# Interface Variants of a Minibinder Against a Nitrososphaera Output Domain-Containing Protein

Target, an output domain-containing protein from Nitrososphaera (possibly one domain of it): MVLGAIVDSEKTADAILADLQAIFGARVFDALAATIVKDHLGGEMDVRTAIMQRPDLFERAFIAILGEIGERVLAFVCNKLQAGLPPDENSSSSIVYSKA

Starting design, a 93-residue minibinder: MNEEELKEKIKFLKEEFKEFAKYLAKFYKQLIEESGGFNEKEKEELKKALLKTSPKLIRILIKQHLEDSEEIEEIFEMLTKGFEEQFLKYLAQ

Computed backbone of the complex, before any changes:
Amino acid sequence: MVLGAIVDSEKTADAILADLQAIFGARVFDALAATIVKDHLGGEMDVRTAIMQRPDLFERAFIAILGEIGERVLAFVCNKLQAGLPPDENSSSSIVYSKA
Amino acid sequence: MNEEELKEKIKFLKEEFKEFAKYLAKFYKQLIEESGGFNEKEKEELKKALLKTSPKLIRILIKQHLEDSEEIEEIFEMLTKGFEEQFLKYLAQ
Repeated sequence: MVLGAIVDSEKTADAILADLQAIFGARVFDALAATIVKDHLGGEMDVRTAIMQRPDLFERAFIAILGEIGERVLAFVCNKLQAGLPPDENSSSSIVYSKA
Repeated sequence: MNEEELKEKIKFLKEEFKEFAKYLAKFYKQLIEESGGFNEKEKEELKKALLKTSPKLIRILIKQHLEDSEEIEEIFEMLTKGFEEQFLKYLAQ
């Protein structure tokens, strides 16, 4: 699953962050985000900026910390976004969990 | 930090991990519902994966609040057990 393939705007990045917060709760996600920034992004960019400009780095950091569950969470969020974006992604079986 | 501050931090972390358990149980149910049908083996495997991964997040939050505690491993085990109990309780609801 490739986060960078679907992040194309600030609106998309904000939706991803909102979904991640909804999965972990604000406080656990904030702690996770702070750890990502400190340990994997060199303290130089926040997670919102990373999702927009370096989604490859964000994805790798997220998976490095959470492993298999990190992959499932990102797949869930990406599939939910693709299901909400009607163009080429048809809705007939639009949500794919952790199979990616 | 003194004993009073440590007790308050532990109380705070207990509440936060109860909320985390609630959020993660909701996510589990959301995955099951939106997939259109995990079989019972797949549901059990997902539950185990969530429980196996959650200690990593628990340790991250603990380190954020208990940076100089010599008792961190003991507190970590207590909080992880409490989390697992709450998570399973929310799943059963």

## The binding site

The target offered a largely greasy surface built from two stretches of chain. The first ran from A22 to T35 and included I23, F24, V28, A31 and L32; the second ran from I65 to F76 and included L66, I69 and V73. R27 and R72 added positive charge, and G25 and G67 lay in loops. The binder covered this surface with its helices 1 and 2.

All structures were computed, and effects on binding were judged from how the modelled interfaces scored; nothing was measured. Each variant was compared with the parent, the best design up to that point.

## Helix 1 against I23, F24 and F76

The first variant, E16P/F27M/K56I, changed two positions on helix 1 and one on helix 2. Its predicted effect on target engagement was a large reduction relative to the parent, which was retained. In the parent, E16 paired its charge with the target's R27, F27 lay against I23, V73 and F76, and K56 only grazed I65, L66 and G67. The variant gave no dependable placement, so its new contacts could not be read. Proline tends to disrupt helices and may have contributed, but the three substitutions were not separated.

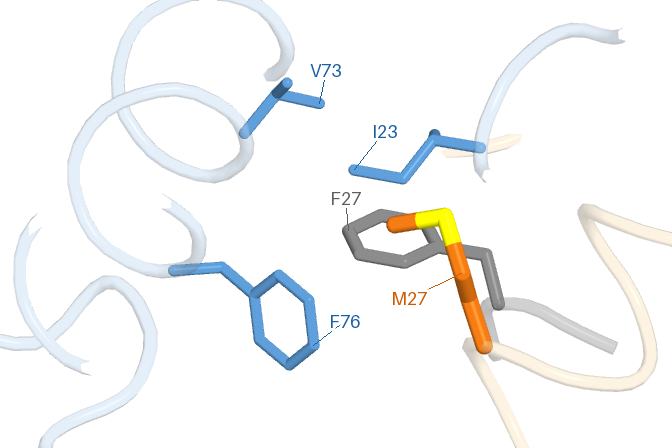
Close-up of F27M laid onto the earlier design's pose, with the old side chain in gray, the new one in orange and target residues I23, V73 and F76 in blue. Throughout, dashed lines are the polar contacts of just the one model drawn; the text counts only contacts that most of the models share.

L24F altered a helix 1 residue that had only brushed the target's I23. Applied to the parent, it was predicted to favor binding by a wide margin, and it became the new parent. The binder's new F24 packed against the target's own F24. A larger, aromatic side chain probably suited this greasy, aromatic neighbor better than leucine did.

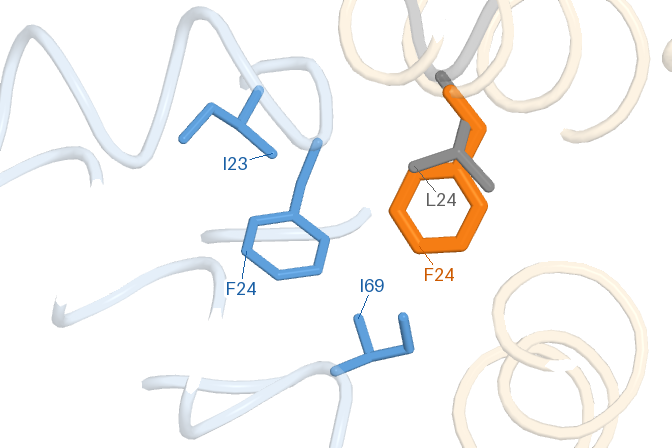
Close-up of L24F with target residues I23, F24 and I69.

F27L replaced the helix 1 phenylalanine with a smaller, non-aromatic side chain. The variant's predicted binding fell far below the parent's, and the substitution was dropped. L27 still touched I23 and V73 but no longer reached F76. Elsewhere, the binder's L31 gained contact with R72, while its F20 lost the target's F24. The likeliest reason is that leucine was too small to fill the space beside F76.

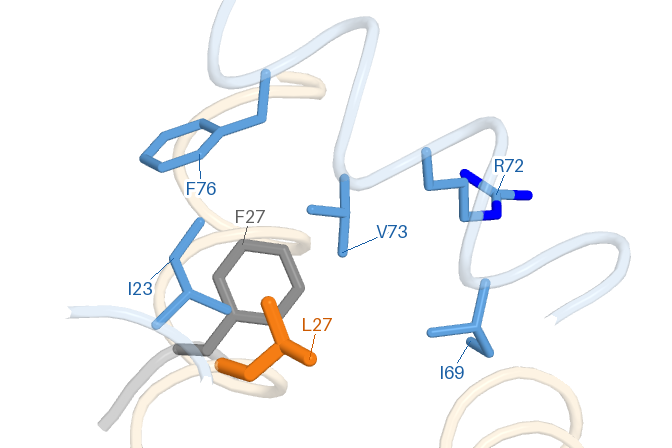
Close-up of F27L with target residues I23, I69, R72, V73 and F76.

## The R27 contact and the distant third helix

E16D shortened the acidic side chain facing the target's R27 while keeping its charge. The predicted consequence for complex formation was a plain loss, and the parent stayed in place. Yet D16 kept both the packing and the salt bridge with R27. Other binder contacts shifted: F24 gained I23, L46 gained R72, and L61 exchanged R27 for A31, while T53 lost L66. These contacts do not clearly explain the loss.

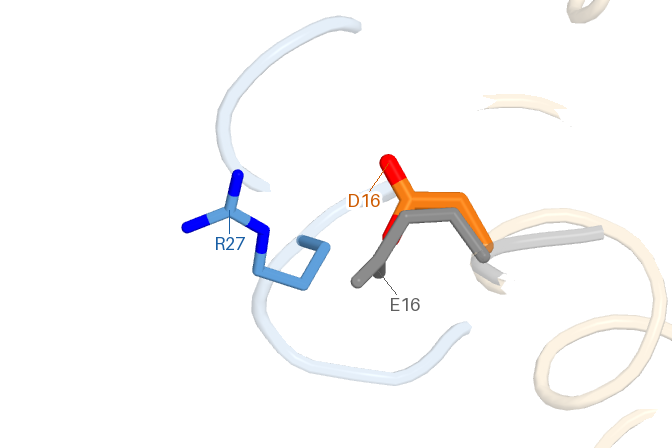
Close-up of E16D with target residue R27.

E77K reversed a charge on helix 3. Introducing it was predicted to leave binding to the target essentially intact, so the parent was not replaced. Neither the glutamate nor the lysine held a steady contact with the target. That distance from the interface probably explains why even a reversed charge mattered so little.

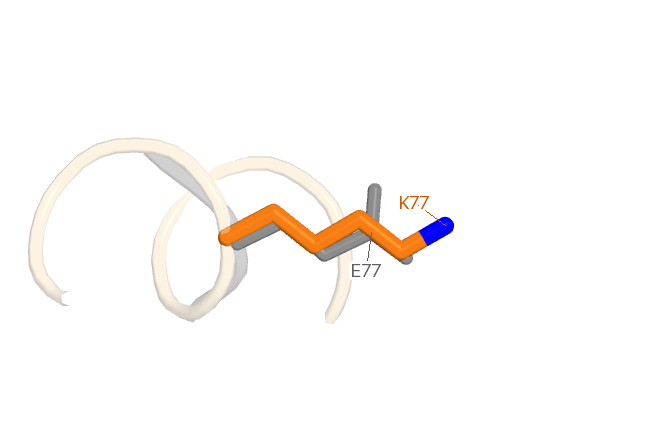
Close-up of E77K, where no target residue is close enough to be drawn.

## Helix 2 against I69, and its neighbors

T53I exchanged a small, partly polar helix 2 residue for a bulkier, wholly greasy one. Its predicted effect on target engagement was a large reduction relative to the parent, which was kept. I53 still packed against L66 and I69, as T53 had. Around it, the binder's Y23 lost A22, L61 traded R27 for A31, and F24 gained I23. The added bulk may have disturbed the surrounding fit, although the direct contacts do not prove it.

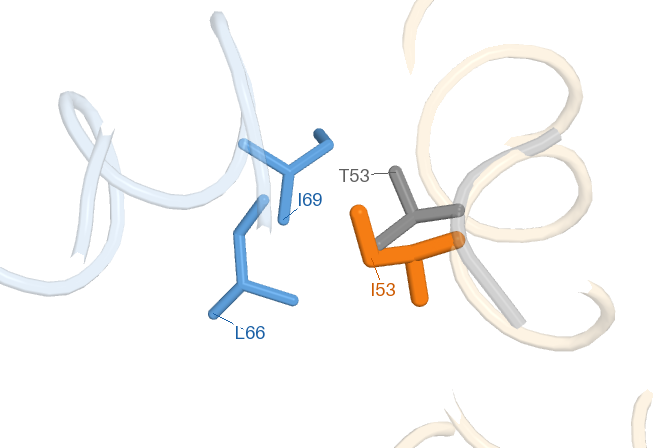
Close-up of T53I with target residues L66 and I69.

L31I/E34Q/L61W combined two helix 1 substitutions with one on helix 2. Applied to the parent, the set was predicted to disfavor binding strongly, and none of it was carried forward. L31 and E34 had both rested against F76, and L61 against R27. No trustworthy arrangement emerged for the variant. Tryptophan is much larger than leucine and may have been hard to accommodate, but the set cannot show which change did the harm.

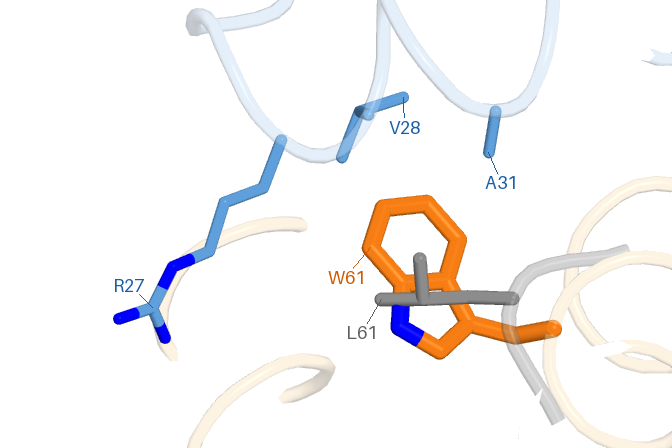
Close-up of L61W with target residues R27, V28 and A31.

F20L trimmed a helix 1 phenylalanine that had packed against the target's F24 and V28. The variant's predicted binding outperformed the parent's, a plain improvement, and L20 was carried forward. L20 kept F24 but gave up V28, which the binder's L61 now contacted along with A31. In exchange, L61 lost R27, Y23 lost A22 and T53 lost L66. The smaller side chain may have made room for L61 to approach V28.

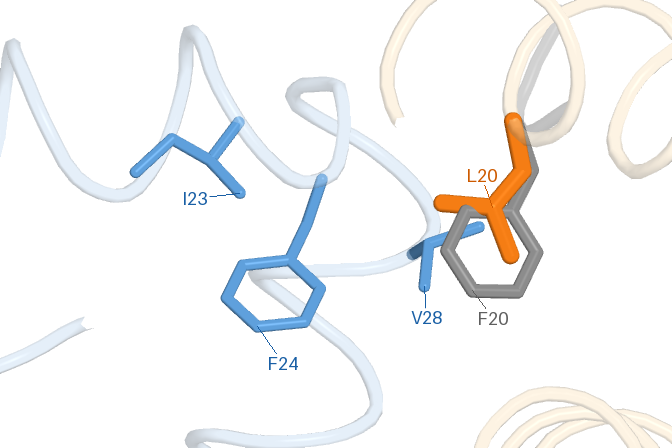
Close-up of F20L, with the old binder laid onto the new pose and target residues I23, F24 and V28.

## The rim of helix 1 around R27 and G25

E16S removed the acidic group opposite R27, this time with L20 in the parent. The predicted consequence for complex formation was no real difference, so the parent remained. The salt bridge disappeared, and S16 made only light contact with R27 and V28, while the binder's L20 gained V28. The charge pair therefore seems to have added little to the predicted binding in this background.

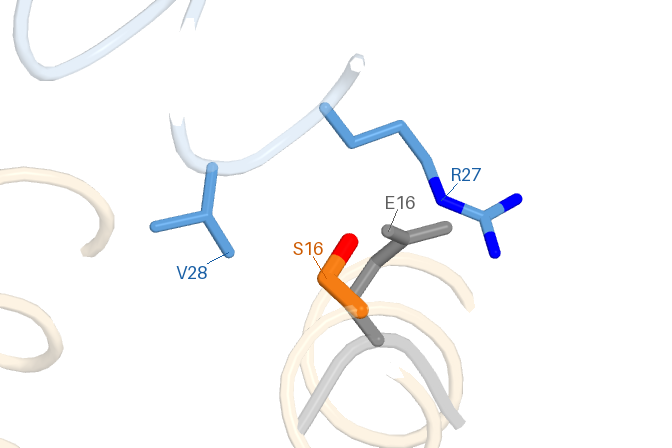
Close-up of E16S with target residues R27 and V28.

Y23N replaced a tyrosine that lay against the target's G25 and N90. Introducing it was predicted to leave binding about where it was, and the parent was retained. N23 touched A22, I23, F24 and G25 only lightly, and the binder's F27 gained R72. A small, uncharged polar side chain appears tolerable here, perhaps because the tyrosine's own contacts were few.

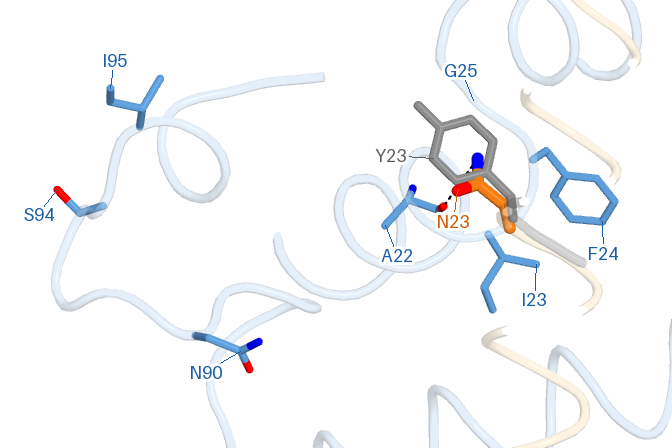
Close-up of Y23N with target residues A22, I23, F24, G25, N90, S94 and I95.

## The central contacts of L57 and F27

L57F placed an aromatic ring at a helix 2 position whose leucine touched F24, V28, L32 and L66 on the target. The predicted effect on target engagement was a large reduction relative to the parent, which stayed unchanged. The model could not place the variant reliably, leaving the ring's contacts unknown. Phenylalanine was probably too bulky for a site where leucine already met four residues.

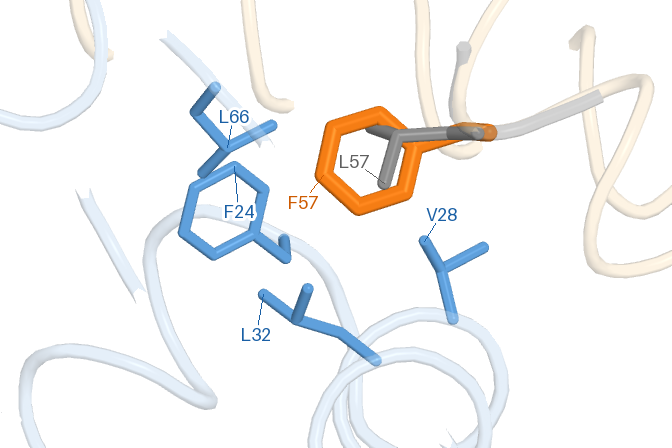
Close-up of L57F with target residues F24, V28, L32 and L66.

F27Y kept the aromatic ring on helix 1 but added a hydroxyl group. Applied to the parent, it was predicted to disfavor binding strongly and was not kept. F27 had packed against I23, V73 and F76, all greasy; for Y27, no reliable pose was obtained. The likely difficulty was a polar group introduced into a greasy setting.

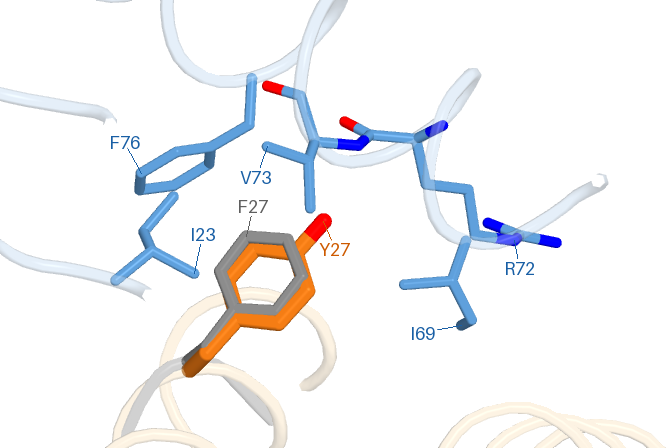
Close-up of F27Y with target residues I23, I69, R72, V73 and F76.

## Both helices together, from R27 to T35

E16N/T53A/L61M spread three substitutions over the two helices. The variant's predicted binding fell far short of the parent's, and all three were set aside. N16 still packed against R27 but lost the salt bridge. A53 merely skimmed L66 and I69, where T53 had packed against I69. M61 kept V28 and A31, and the side chain of K56 gained a hydrogen bond to the backbone of I65. The smaller alanine's weaker contact may have hurt, but the combination leaves this unsettled.

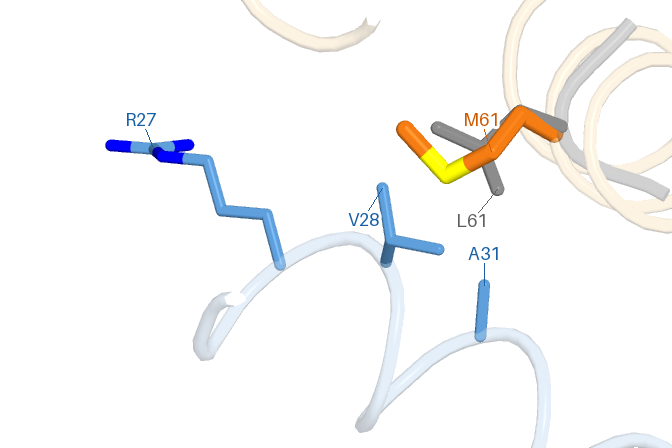
Close-up of L61M with target residues R27, V28 and A31.

Y23E put a negative charge where the tyrosine met G25 and N90. The predicted consequence for complex formation was a large loss, and Y23 was retained. The variant yielded no pose firm enough to interpret. Since uncharged asparagine had been tolerated at this position, the charge itself is the likelier problem.

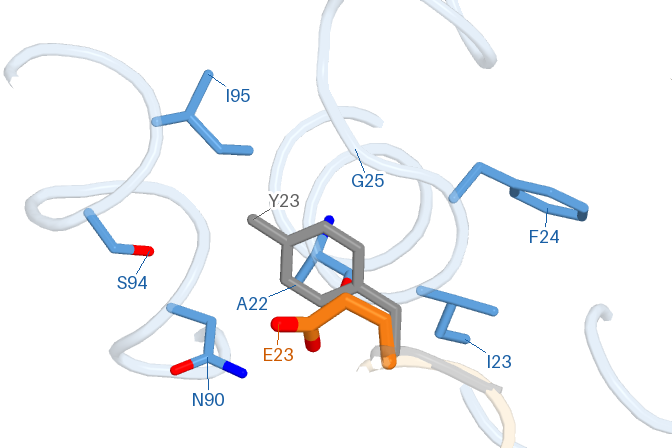
Close-up of Y23E laid onto the earlier design's pose, with target residues A22, I23, F24, G25, N90, S94 and I95.

S54A/L61M/Q64H altered three helix 2 positions. Introducing them together was predicted to raise binding plainly, and all three entered the new parent. Residue 54 had no steady target contact before or after. M61 kept V28 and A31 and added R27. H64 preserved the packing against A31 and the side-chain hydrogen bond to its backbone, and added a hydrogen bond to T35. On helix 1, F17 gained V28, while F27 and L31 both gained R72. The broader contacts fit the improvement, but no single substitution can claim it.

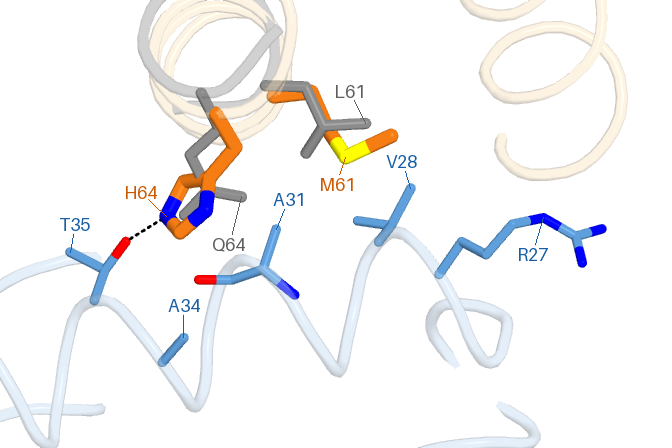
Close-up of Q64H and L61M with target residues R27, V28, A31, A34 and T35.

F12L shortened a helix 1 side chain that rested on the target's R27. Its predicted effect on target engagement was comparable to the parent, which was left as it was. L12 no longer held any steady contact with the target. The original contact, limited to one residue, was probably worth little.

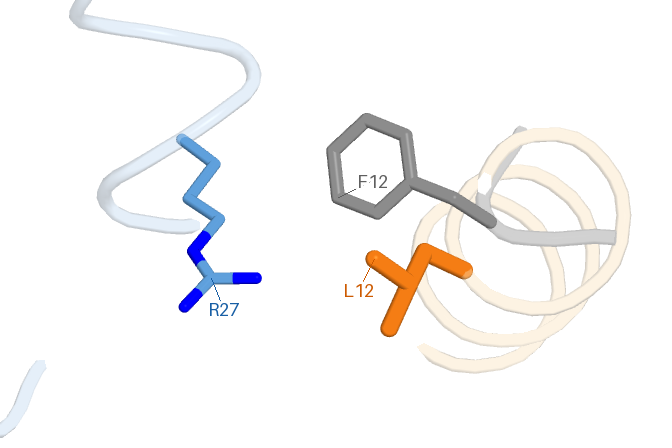
Close-up of F12L with target residue R27.

L50Y/L57M/I60T changed three greasy helix 2 residues at once. Applied to the parent, the set was predicted to disfavor binding strongly and was rejected. L50 had packed against I69, L57 against F24, V28, L32 and L66, and I60 against A31 and L32. The replacements had no dependable pose. Threonine is smaller and more polar than isoleucine, which may suit A31 and L32 poorly, but the three effects remain entangled.

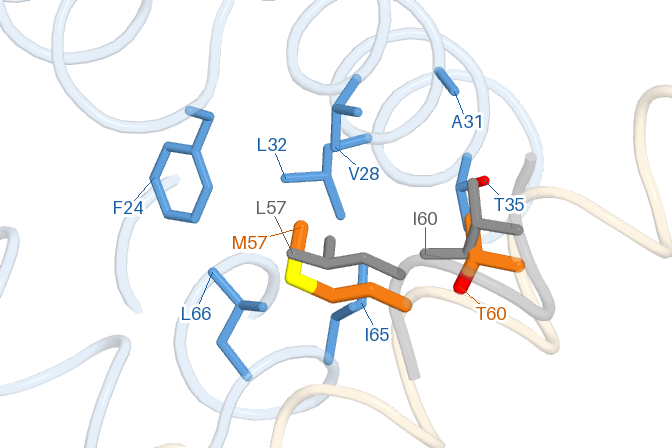
Close-up of L57M and I60T with target residues F24, V28, A31, L32, T35, I65 and L66.

F17M/L20V/A49T modified two helix 1 positions and one on helix 2. The variant's predicted binding was far weaker than the parent's, and the parent was kept. M17 barely met V28, V20 moved from F24 to V28, and T49 added E68 to its I69 contact. Beyond these sites, F27 lost R72, L57 lost L32 and M61 lost A31. The shorter valine may have given up F24 for lack of reach, though its share of the loss is unknown.

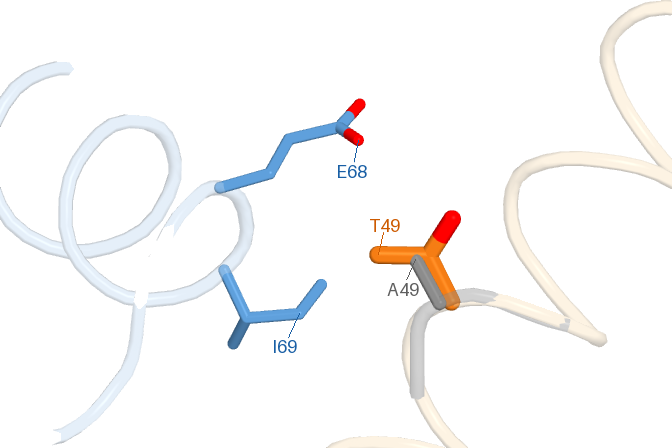
Close-up of A49T with target residues E68 and I69.

## The final design

The best design carried L24F, F20L and S54A/L61M/Q64H, and its predicted binding was far better than that of the starting design: MNEEELKEKIKFLKEEFKELAKYFAKFYKQLIEESGGFNEKEKEELKKALLKTAPKLIRIMIKHHLEDSEEIEEIFEMLTKGFEEQFLKYLAQ

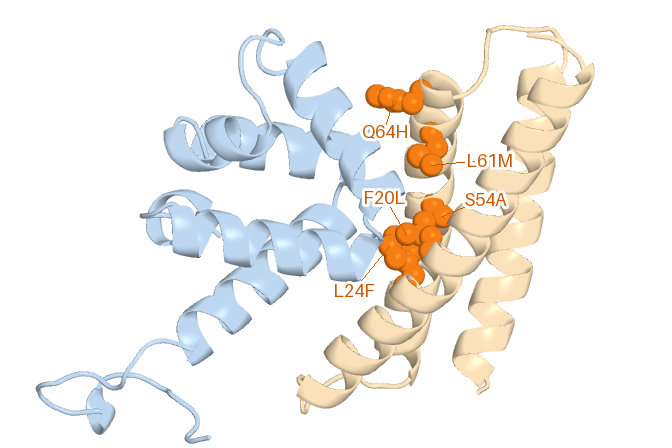
The whole final complex, with the target in pale blue, the binder in pale orange and the side chains that differ from the start shown as orange spheres.

## What this target wants from a binder

The predictions favor a greasy, closely fitted core. At position 27, they favor phenylalanine opposite I23, V73 and F76: leucine and tyrosine each lost heavily on their own, and methionine appeared only in a losing combination. At position 24, phenylalanine was strongly preferred to leucine beside the target's F24. At position 20, leucine was preferred to phenylalanine; valine was tried only in company.

On helix 2, they favor leucine at position 57, in contact with F24, V28, L32 and L66. Phenylalanine there lost heavily, while methionine was never isolated. Threonine is the safer choice at position 53, since isoleucine did much worse and alanine occurred only in a losing set. A54, M61 and H64 are best treated as a group, because L61M also appeared in a set that failed.

The rim was more forgiving, though not indifferent. E16 could become serine without a predicted cost, yet aspartate did worse despite keeping its salt bridge. Y23 accepted asparagine but not glutamate, and F12 accepted leucine. The predictions therefore advise against adding negative charge at position 23, a hydroxyl at position 27 or extra bulk at positions 53 and 57. Proline at position 16 and tryptophan at position 61 remain doubtful, having been tried only alongside other changes.